The target was an excisionase family DNA binding domain-containing protein from Bacteroidales.

Target sequence: MMNRCRNFMEIIPERLYSVSEAARLLDVHRCTIYTYISLSERPLPFIRLLQSDRLSFQGTDLIAFKSAGLPKKGRKRK

Starting nanobody (VHH) sequence, numbered sequentially: QVQLVESGGGLVQAGGSLRLSCAASGITGIIIEMAWYRQDPGKQRALVARILRGGSTKYDDSVKGRFTISRDNAKNTVHLQMNSLKPEDTAVYYCNAFLYDDLKTYWGQGTQVTVSS

This is the structural model for those sequences.
């Protein structure tokens, strides 16, 4: 069991991350990132570059989103 | 097919107001973001204001306190209330929508706003 990937789990507040990087850092599928940006309540903040149609995410926003608890797909709590 | 149609542009004196409207048709899913951009001759389109599905807004610093963006999710429309207009606000204004289903943006044809002193 190799534990050398721990540095990929740290979110640097001032860095910009791609969709793929955000998905890995939050331990979710890439499709889940798109769900998060579409939420009516507490959407994941994103940066859109219209020239390239790319999305980026600030590390501070990823940290805040993760700290508030990731929305759970397919599960209802009571 | 997706279409965005702007209205409400025109000529107005400095200090006046205009209300731009944009109606999106052909929508089958969620519009993540609706926005207004402006374009000056020879330049790229620049964000003026945007509003997310849940109501969160962002404004360019030059329009804060003067412009208000709002959207009606049921009608797939976005509005830009432009108050205290300045000659520097003269531009073509474009509606933009970012759709969940295909992750693409769509543009209107643009509406001219001219502010005379």
């Amino acid at each position: 069991m190799m534990n050398r990937c721990r540095n990929f789990m740290e979110i640097i507040p001032e860095r910009l991350y791609s969709v793929s990087e955000a998905a890995r850092l939050l331990d979710v599928h890439r499709c889940t990132i798109y769900t998060y940006i579409s939420l009516s309540e507490r959407p994941l903040p994103f940066i859109r570059l219209l020239q390239s149609d790319r999305l980026s995410f600030q590390g501070t926003d990823l940290i805040a989103f993760k700290s508030a608890g990731l929305p759970k797909k397919g599960r209802k709590r009571k | 097919q997706v279409q965005l149609v702007e209205s409400g542009g025109g000529l107005v004196q400095a200090g006046g107001s205009l209300r731009l409207s944009c109606a999106a048709s052909g929508i089958t899913g969620i519009i993540i973001e609706m926005a207004w951009y402006r374009q000056d001759p020879g330049k790229q389109r620049a964000l003026v204001a945007r509003i997310l599905r849940g109501g969160s807004t962002k404004y360019d610093d030059s329009v804060k306190g003067r412009f208000t963006i709002s959207r009606d999710n049921a009608k797939n429309t976005v509005h830009l209330q432009m108050n205290s207009l300045k000659p520097e606000d003269t531009a073509v204004y474009y509606c933009n929508a970012f759709l969940y289903d295909d992750l693409k943006t769509y543009w209107g044809q643009g509406t001219q706003v001219t502010v005379s002193s």

All structures and binding effects described here were predicted by computer, and none was measured.

## Variant 1: L103→I and T105→K

Two CDR3 substitutions, L103→I and T105→K, were made in the starting design, which served as the initial template. Binder L103 had packed against target Y34, and binder T105 against target R48. The variant was expected to be a much weaker binder. It could not be placed reliably on the target, so its contacts were unknown. Lysine may have brought a positive charge too close to R48, and the branching of isoleucine near the backbone may have fitted Y34 poorly. The template was kept.

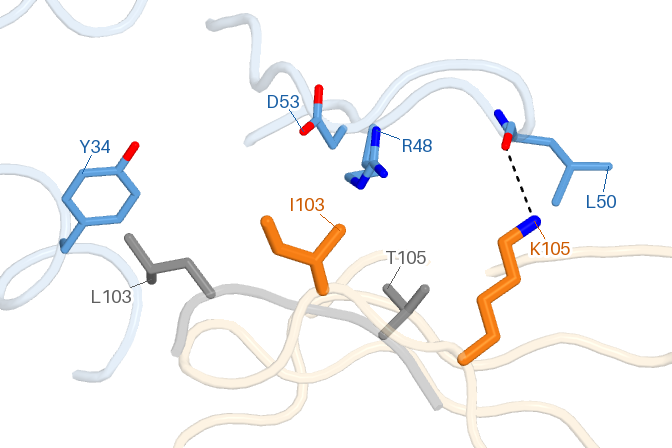
Binder T105→K and L103→I near target Y34, R48, L50 and D53, with old side chains in gray, new ones in orange and target residues in blue. Each close-up shows one of several predicted models, with close polar atoms joined by dashes; the discussion ignores those that don't recur across predictions.

## Variant 2: R53→N and N96→W

This variant combined R53→N in CDR2 with N96→W in CDR3. Binder R53 had formed hydrogen bonds to target S40 and the backbone of target S38, while binder N96 was hydrogen-bonded to target R48. Predicted affinity was lower, and the binding orientation was uncertain. Asparagine probably lacked the reach of arginine, and tryptophan could not accept a hydrogen bond as the N96 amide could.

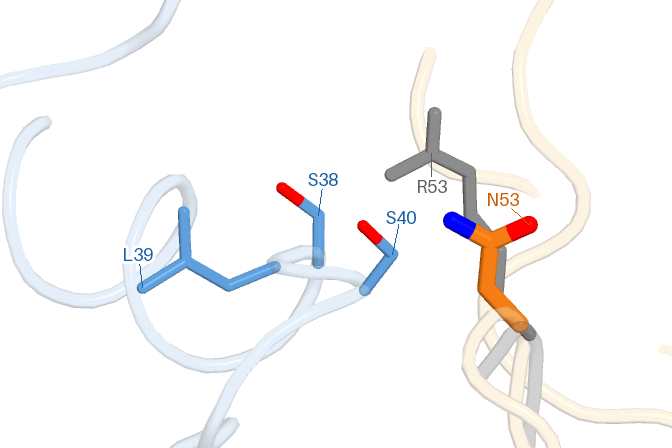
Binder R53→N beside target S38, L39 and S40.

## Variant 3: I32→V and G54→E

The substitutions were I32→V in CDR1 and G54→E in CDR2. Binder I32 had rested against target I37, S38 and F46, whereas binder G54 only grazed target S40. The pair was expected to reduce affinity, and no dependable complex emerged. The smaller valine may have left a largely hydrophobic patch underfilled. Replacing glycine may also have restricted the shape of CDR2.

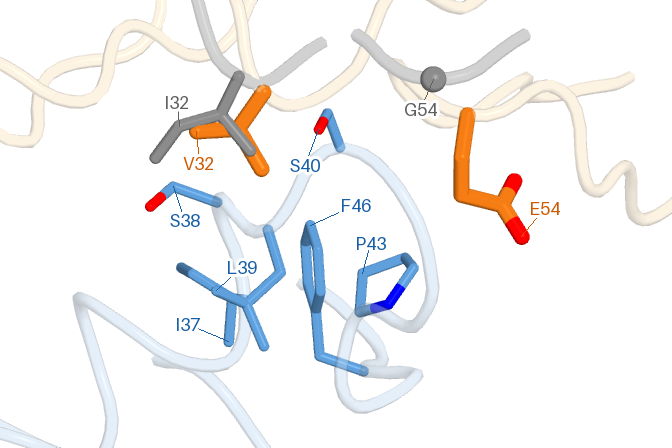
Binder I32→V and G54→E with target I37, S38, L39, S40, P43 and F46.

## Variant 4: F98→G and L103→W

CDR3 received F98→G and L103→W. Binder F98 had packed among target I37, F46, R48 and L55, and binder L103 lay against target Y34. The predicted effect was strongly negative, with no well-defined binding mode. Glycine removed the ring from the middle of the interface, probably leaving a cavity. Tryptophan may separately have been too bulky beside Y34.

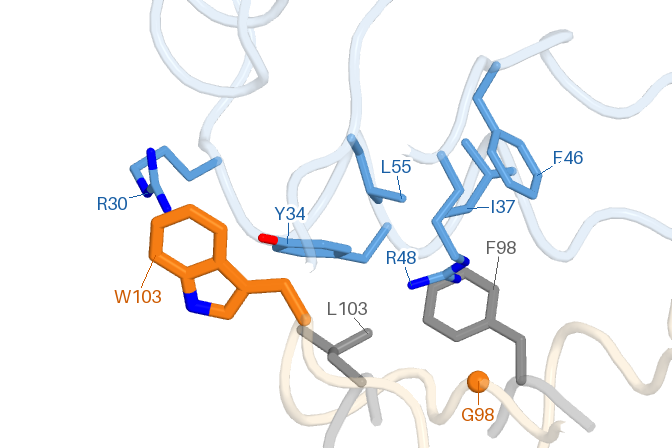
Binder L103→W and F98→G with target R30, Y34, I37, F46, R48 and L55.

## Variant 5: R53→K and G54→K

Lysines were introduced at adjacent CDR2 positions by R53→K and G54→K. Binder R53 had hydrogen-bonded to target S38 and S40, and binder G54 lay at the edge of S40. Predicted affinity was much lower, and the model did not settle on an interface. Lysine preserved the charge at position 53 but lacked arginine's flat, multi-donor guanidinium group. Charge alone may therefore have been insufficient, although the loss of glycine could also have been responsible.

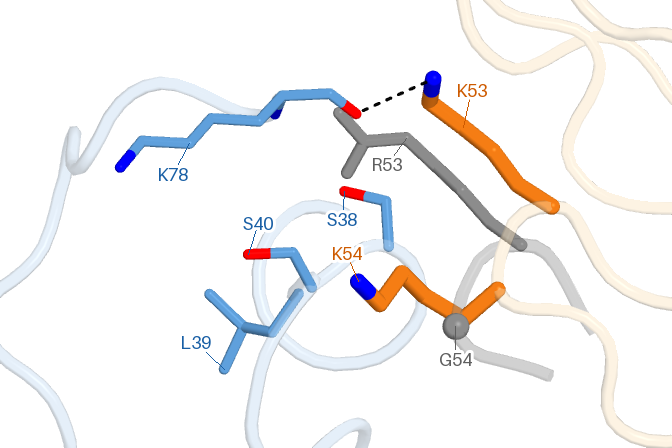
Binder R53→K and G54→K with target S38, L39, S40 and K78.

## Variant 6: F98→E and Y100→Q

Two CDR3 aromatics were replaced through F98→E and Y100→Q. Binder F98 had contacted target I37, F46, R48 and L55, and binder Y100 had packed against target Y34 and S38. These substitutions were expected to reduce affinity sharply. No trustworthy pose was obtained. Although glutamate could in principle pair with R48, it would have put a charge among hydrophobic side chains, and glutamine offered Y34 no ring to lie against.

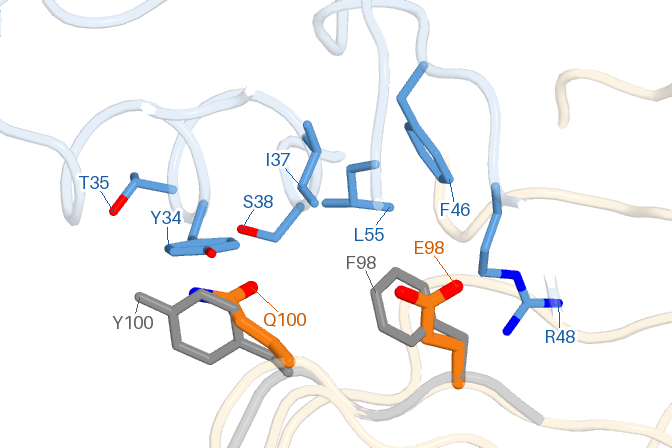
Binder Y100→Q and F98→E, overlaid on the template's pose, with target Y34, T35, I37, S38, F46, R48 and L55.

## Variant 7: R53→K and G54→L

Here R53→K was paired with G54→L, again changing the binder's hydrogen-bonding partner for target S38 and S40 and the glycine that skirted S40. A much weaker binder was expected, and its placement was unresolved. The similar result with either lysine or leucine at position 54 pointed to something the two variants shared: loss of arginine, loss of glycine, or both.

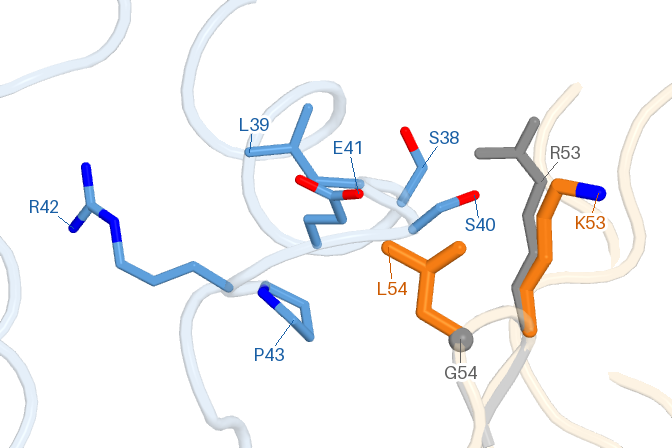
Binder G54→L and R53→K, overlaid on the template's pose, with target S38, L39, S40, E41, R42 and P43.

## Variant 8: L52→F and R53→Y

L52→F and R53→Y placed two aromatic rings in CDR2. Binder L52 had packed against target F46, next to the hydrogen bonds from binder R53 to target S38 and S40. Predicted affinity was far lower, and the complex was poorly defined. Phenylalanine may have crowded F46, while the rigid tyrosine was unlikely to reproduce arginine's hydrogen bonds.

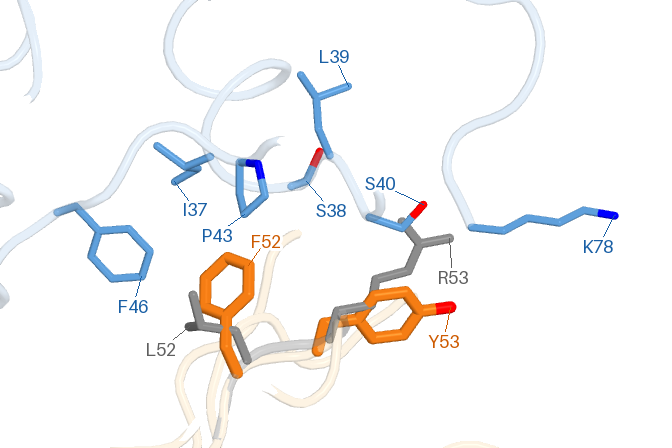
Binder L52→F and R53→Y with target I37, S38, L39, S40, P43, F46 and K78.

## Variant 9: G54→F and L103→I

G54→F was combined with L103→I. Binder G54 had made only marginal contact with target S40, and binder L103 had leaned on target Y34. The predicted effect was large and negative, with no credible docking position. A bulky side chain may have disturbed the CDR2 turn, but isoleucine at position 103 had also been present in variant 1, leaving the cause ambiguous.

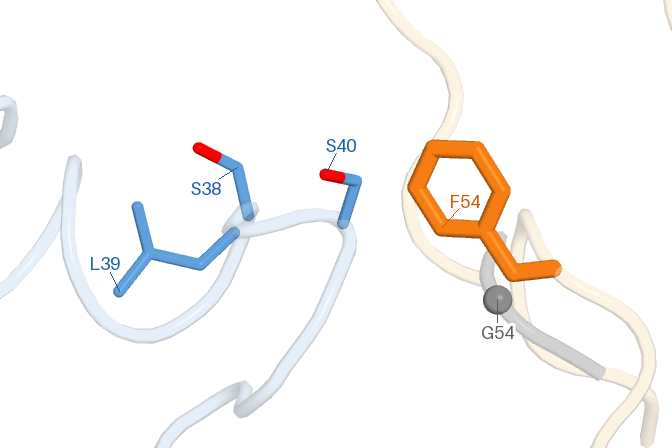
Binder G54→F beside target S38, L39 and S40.

## Variant 10: E33→A and L103→I

This variant carried E33→A in CDR1 together with L103→I. Binder E33 had formed a salt bridge with target R48, and binder L103 had contacted target Y34. It was expected to be a far weaker binder, and its interface could not be assigned. Alanine removed the countercharge for R48, a plausible cost. However, every variant containing I103 had fared badly, so the contribution of the salt bridge was not isolated.

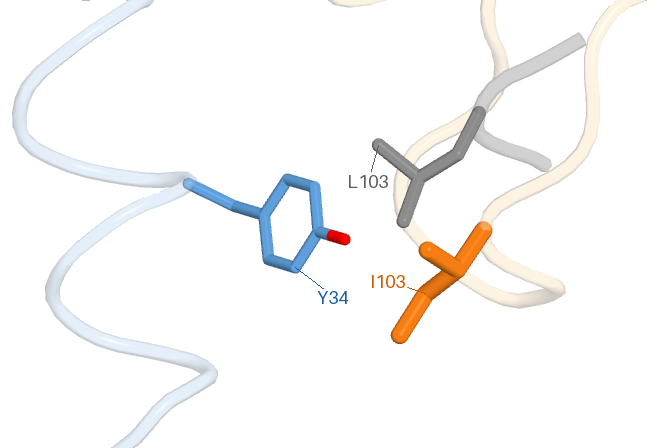
Binder L103→I beside target Y34.

## Variant 11: L52→E and L103→Y

Two binder leucines were exchanged by L52→E and L103→Y. They had packed against target F46 and Y34, respectively. The changes were expected to reduce affinity greatly, and the pose remained indeterminate. A carboxylate was probably a poor neighbor for the F46 ring. Tyrosine, like tryptophan earlier, may have been too large or rigid for position 103.

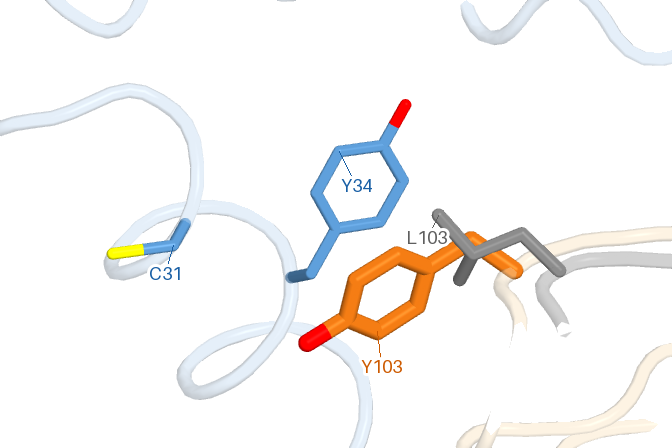
Binder L103→Y with target C31 and Y34.

## Variant 12: E33→D and Y100→Q

E33→D shortened the binder's salt-bridge partner for target R48, and Y100→Q replaced the ring that lay against target Y34 and S38. Predicted affinity was lower.

Binder D33 retained the salt bridge and also touched target F46. Binder Q100 hydrogen-bonded to S38 but no longer packed against Y34. Elsewhere, binder I32 lost contact with S38, and binder R50 gained a hydrogen bond to the F46 backbone while approaching the like-charged R48. The new polar contacts apparently did not offset the lost packing and possible repulsion. The starting design remained the template.

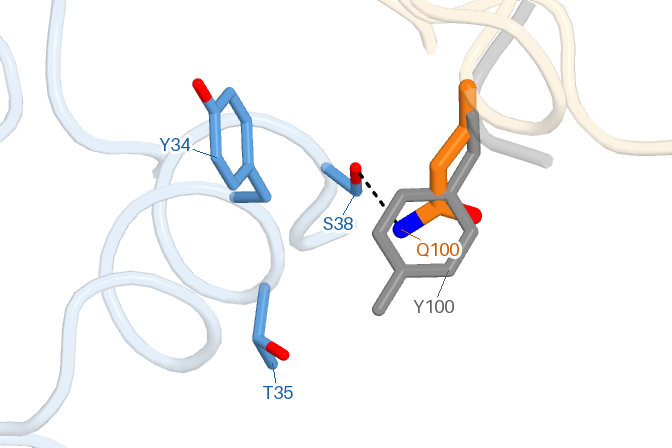
Binder Y100→Q with target Y34, T35 and S38.

## Variant 13: S56→N and L103→M

S56→N in CDR2 was introduced with L103→M. Binder S56 had made no consistent target contact, whereas binder L103 had packed against target Y34. The variant was expected to be a stronger binder and became the template.

Binder N56 reached target P45, and M103 maintained the contact with Y34. Binder L52 also met P45, binder K58 packed against target I47, and binder R50 hydrogen-bonded to the backbone of target F46. Meanwhile, binder I32 lost target S38 and binder F98 lost target I37. Broader CDR2 coverage of target P45 to I47 may have explained the gain. Flexible, unbranched methionine may also have suited Y34 better than isoleucine or an aromatic ring, but neither substitution was tested alone.

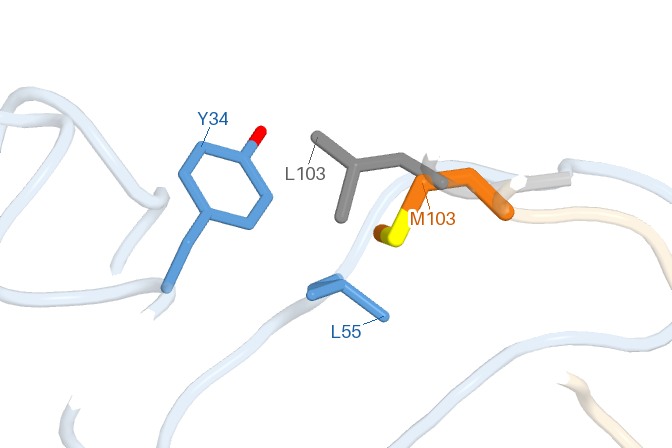
Binder L103→M with target Y34 and L55.

## Variant 14: R53→Y and F98→Y

The new template received R53→Y and F98→Y. Binder R53 had hydrogen-bonded to the backbone of target S38 and rested on target S40, while binder F98 sat against target F46, R48 and L55. The predicted effect was severely negative, and no reliable arrangement was found. Tyrosine at position 53 probably forfeited the backbone hydrogen bond. At position 98, the added hydroxyl may have lacked room or a polar partner.

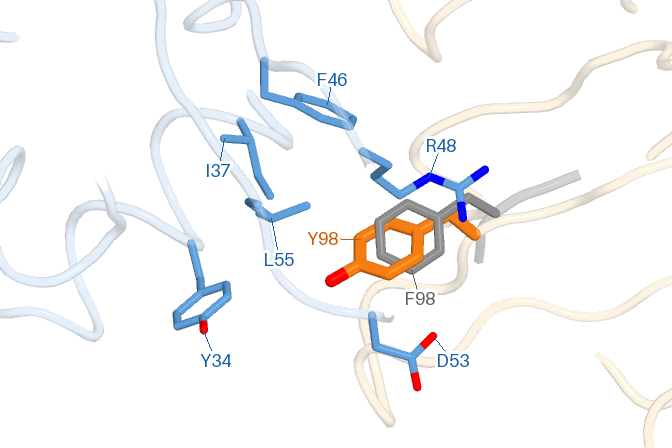
Binder F98→Y with target Y34, I37, F46, R48, D53 and L55.

## Variant 15: G54→L and Y100→I

G54→L was paired with Y100→I. In the template, binder G54 just brushed target P43. Binder Y100 packed against target Y34, I37 and S38 and hydrogen-bonded to the Y34 backbone. Predicted affinity was much lower.

Binder L54 contacted target E41 and P43, but neighboring binder R53 lost its packing against target S40. Binder I100 touched only I37. The result suggested that hydrophobicity alone could not replace tyrosine's ring and hydroxyl, and that extra contacts at position 54 did not compensate. The template was unchanged.

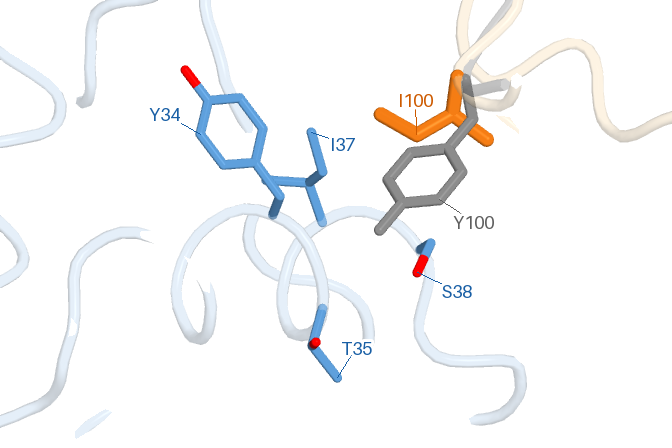
Binder Y100→I with target Y34, T35, I37 and S38.

## Variant 16: I32→L and R50→D

The substitutions were I32→L in CDR1 and R50→D in CDR2. Binder I32 had packed against target I37 and F46, and binder R50 had hydrogen-bonded to the F46 backbone. Together they were expected to enhance affinity, and both were carried forward.

Binder L32 contacted target S38 as well as I37 and F46, while D50 had no persistent target contact. Binder T105 gained a hydrogen bond to target R48, although binder K58 lost target I47 and binder Y100 lost I37. Leucine may have filled its site better than isoleucine or the smaller valine. Removing a positive charge near R48 could also have helped, but the two effects were not separated.

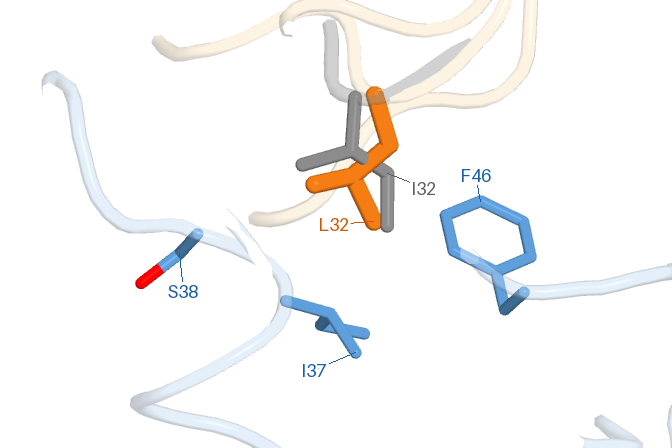
Binder I32→L with target I37, S38 and F46.

## Variant 17: L52→V and N56→R

CDR2 was altered by L52→V and N56→R. Binder L52 had packed against target P45 and F46, and binder N56 against P45. A much weaker binder was expected.

Binder R56 kept the P45 contact and formed a salt bridge with target D61, but V52 no longer reached the target consistently. A probably exposed ion pair seemed unable to make up for the lost hydrophobic packing. Together with the phenylalanine and glutamate variants, this suggested that position 52 favored leucine's size and shape. Neither substitution was retained.

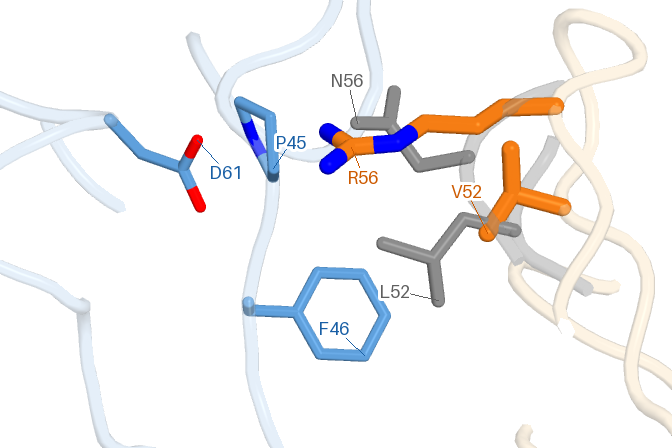
Binder N56→R and L52→V with target P45, F46 and D61.

## Variant 18: D50→R and K58→R

D50→R restored the original CDR2 residue and was accompanied by K58→R. Binder D50 had lacked a stable target contact, and binder K58 only grazed target I47. The predicted effect was positive, and the variant became the template.

Binder R50 regained its hydrogen bond to the backbone of target F46, and R58 packed against I47. Arginine's length and hydrogen-bond donors probably suited this stretch of exposed backbone and side chains. The result hinted that the gain in variant 16 had come from L32 rather than D50, although the simultaneous change at position 58 left this unproven.

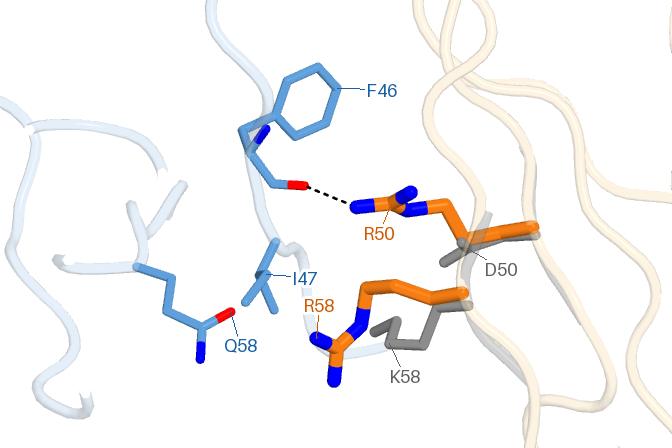
Binder K58→R and D50→R with target F46, I47 and Q58.

## Final design and target preferences

Variant 18 was the best design overall. It differed from the start by I32→L, S56→N, K58→R and L103→M. Its predicted affinity was much higher, and its interface was modelled with confidence.

Final sequence: QVQLVESGGGLVQAGGSLRLSCAASGITGIILEMAWYRQDPGKQRALVARILRGGNTRYDDSVKGRFTISRDNAKNTVHLQMNSLKPEDTAVYYCNAFLYDDMKTYWGQGTQVTVSS

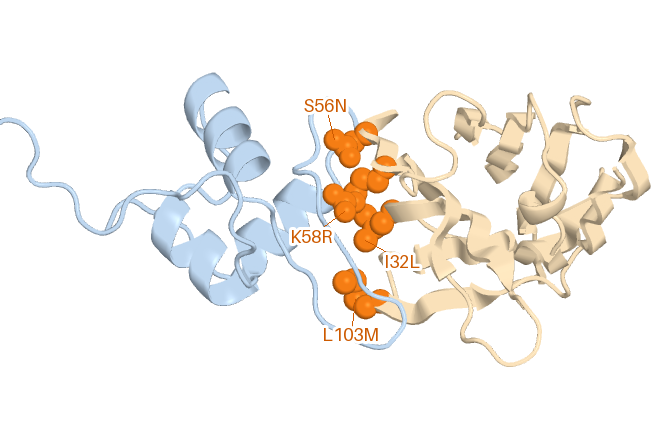
The final complex, with the target in pale blue, the binder in pale orange and side chains that differ from the start as orange spheres.

The predictions favored close hydrophobic packing around target F46, supplied by leucines at binder positions 32 and 52 and phenylalanine at 98. Target Y34 was best served by binder Y100, with its ring and backbone hydrogen bond, and by a flexible M103. Binder framework residues Y37 and W107 covered target L50 but were never varied.

Among polar contacts, the favored design met target R48 with an acidic residue at binder position 33 and neutral hydrogen-bonding partners at 96 and 105. Binder R53 engaged the backbone of target S38 and L39, with glycine retained beside it. Binder R50, N56 and R58 extended the interface along target P45 to I47.

The predictions disfavored variants that replaced binder R53, G54, F98 or Y100, shrank or charged the hydrophobic side chains, put a ring at position 52, placed isoleucine or a ring at 103, or introduced lysine at 105 beside target R48. Because substitutions were always made in pairs, these preferences remained inferences about individual positions.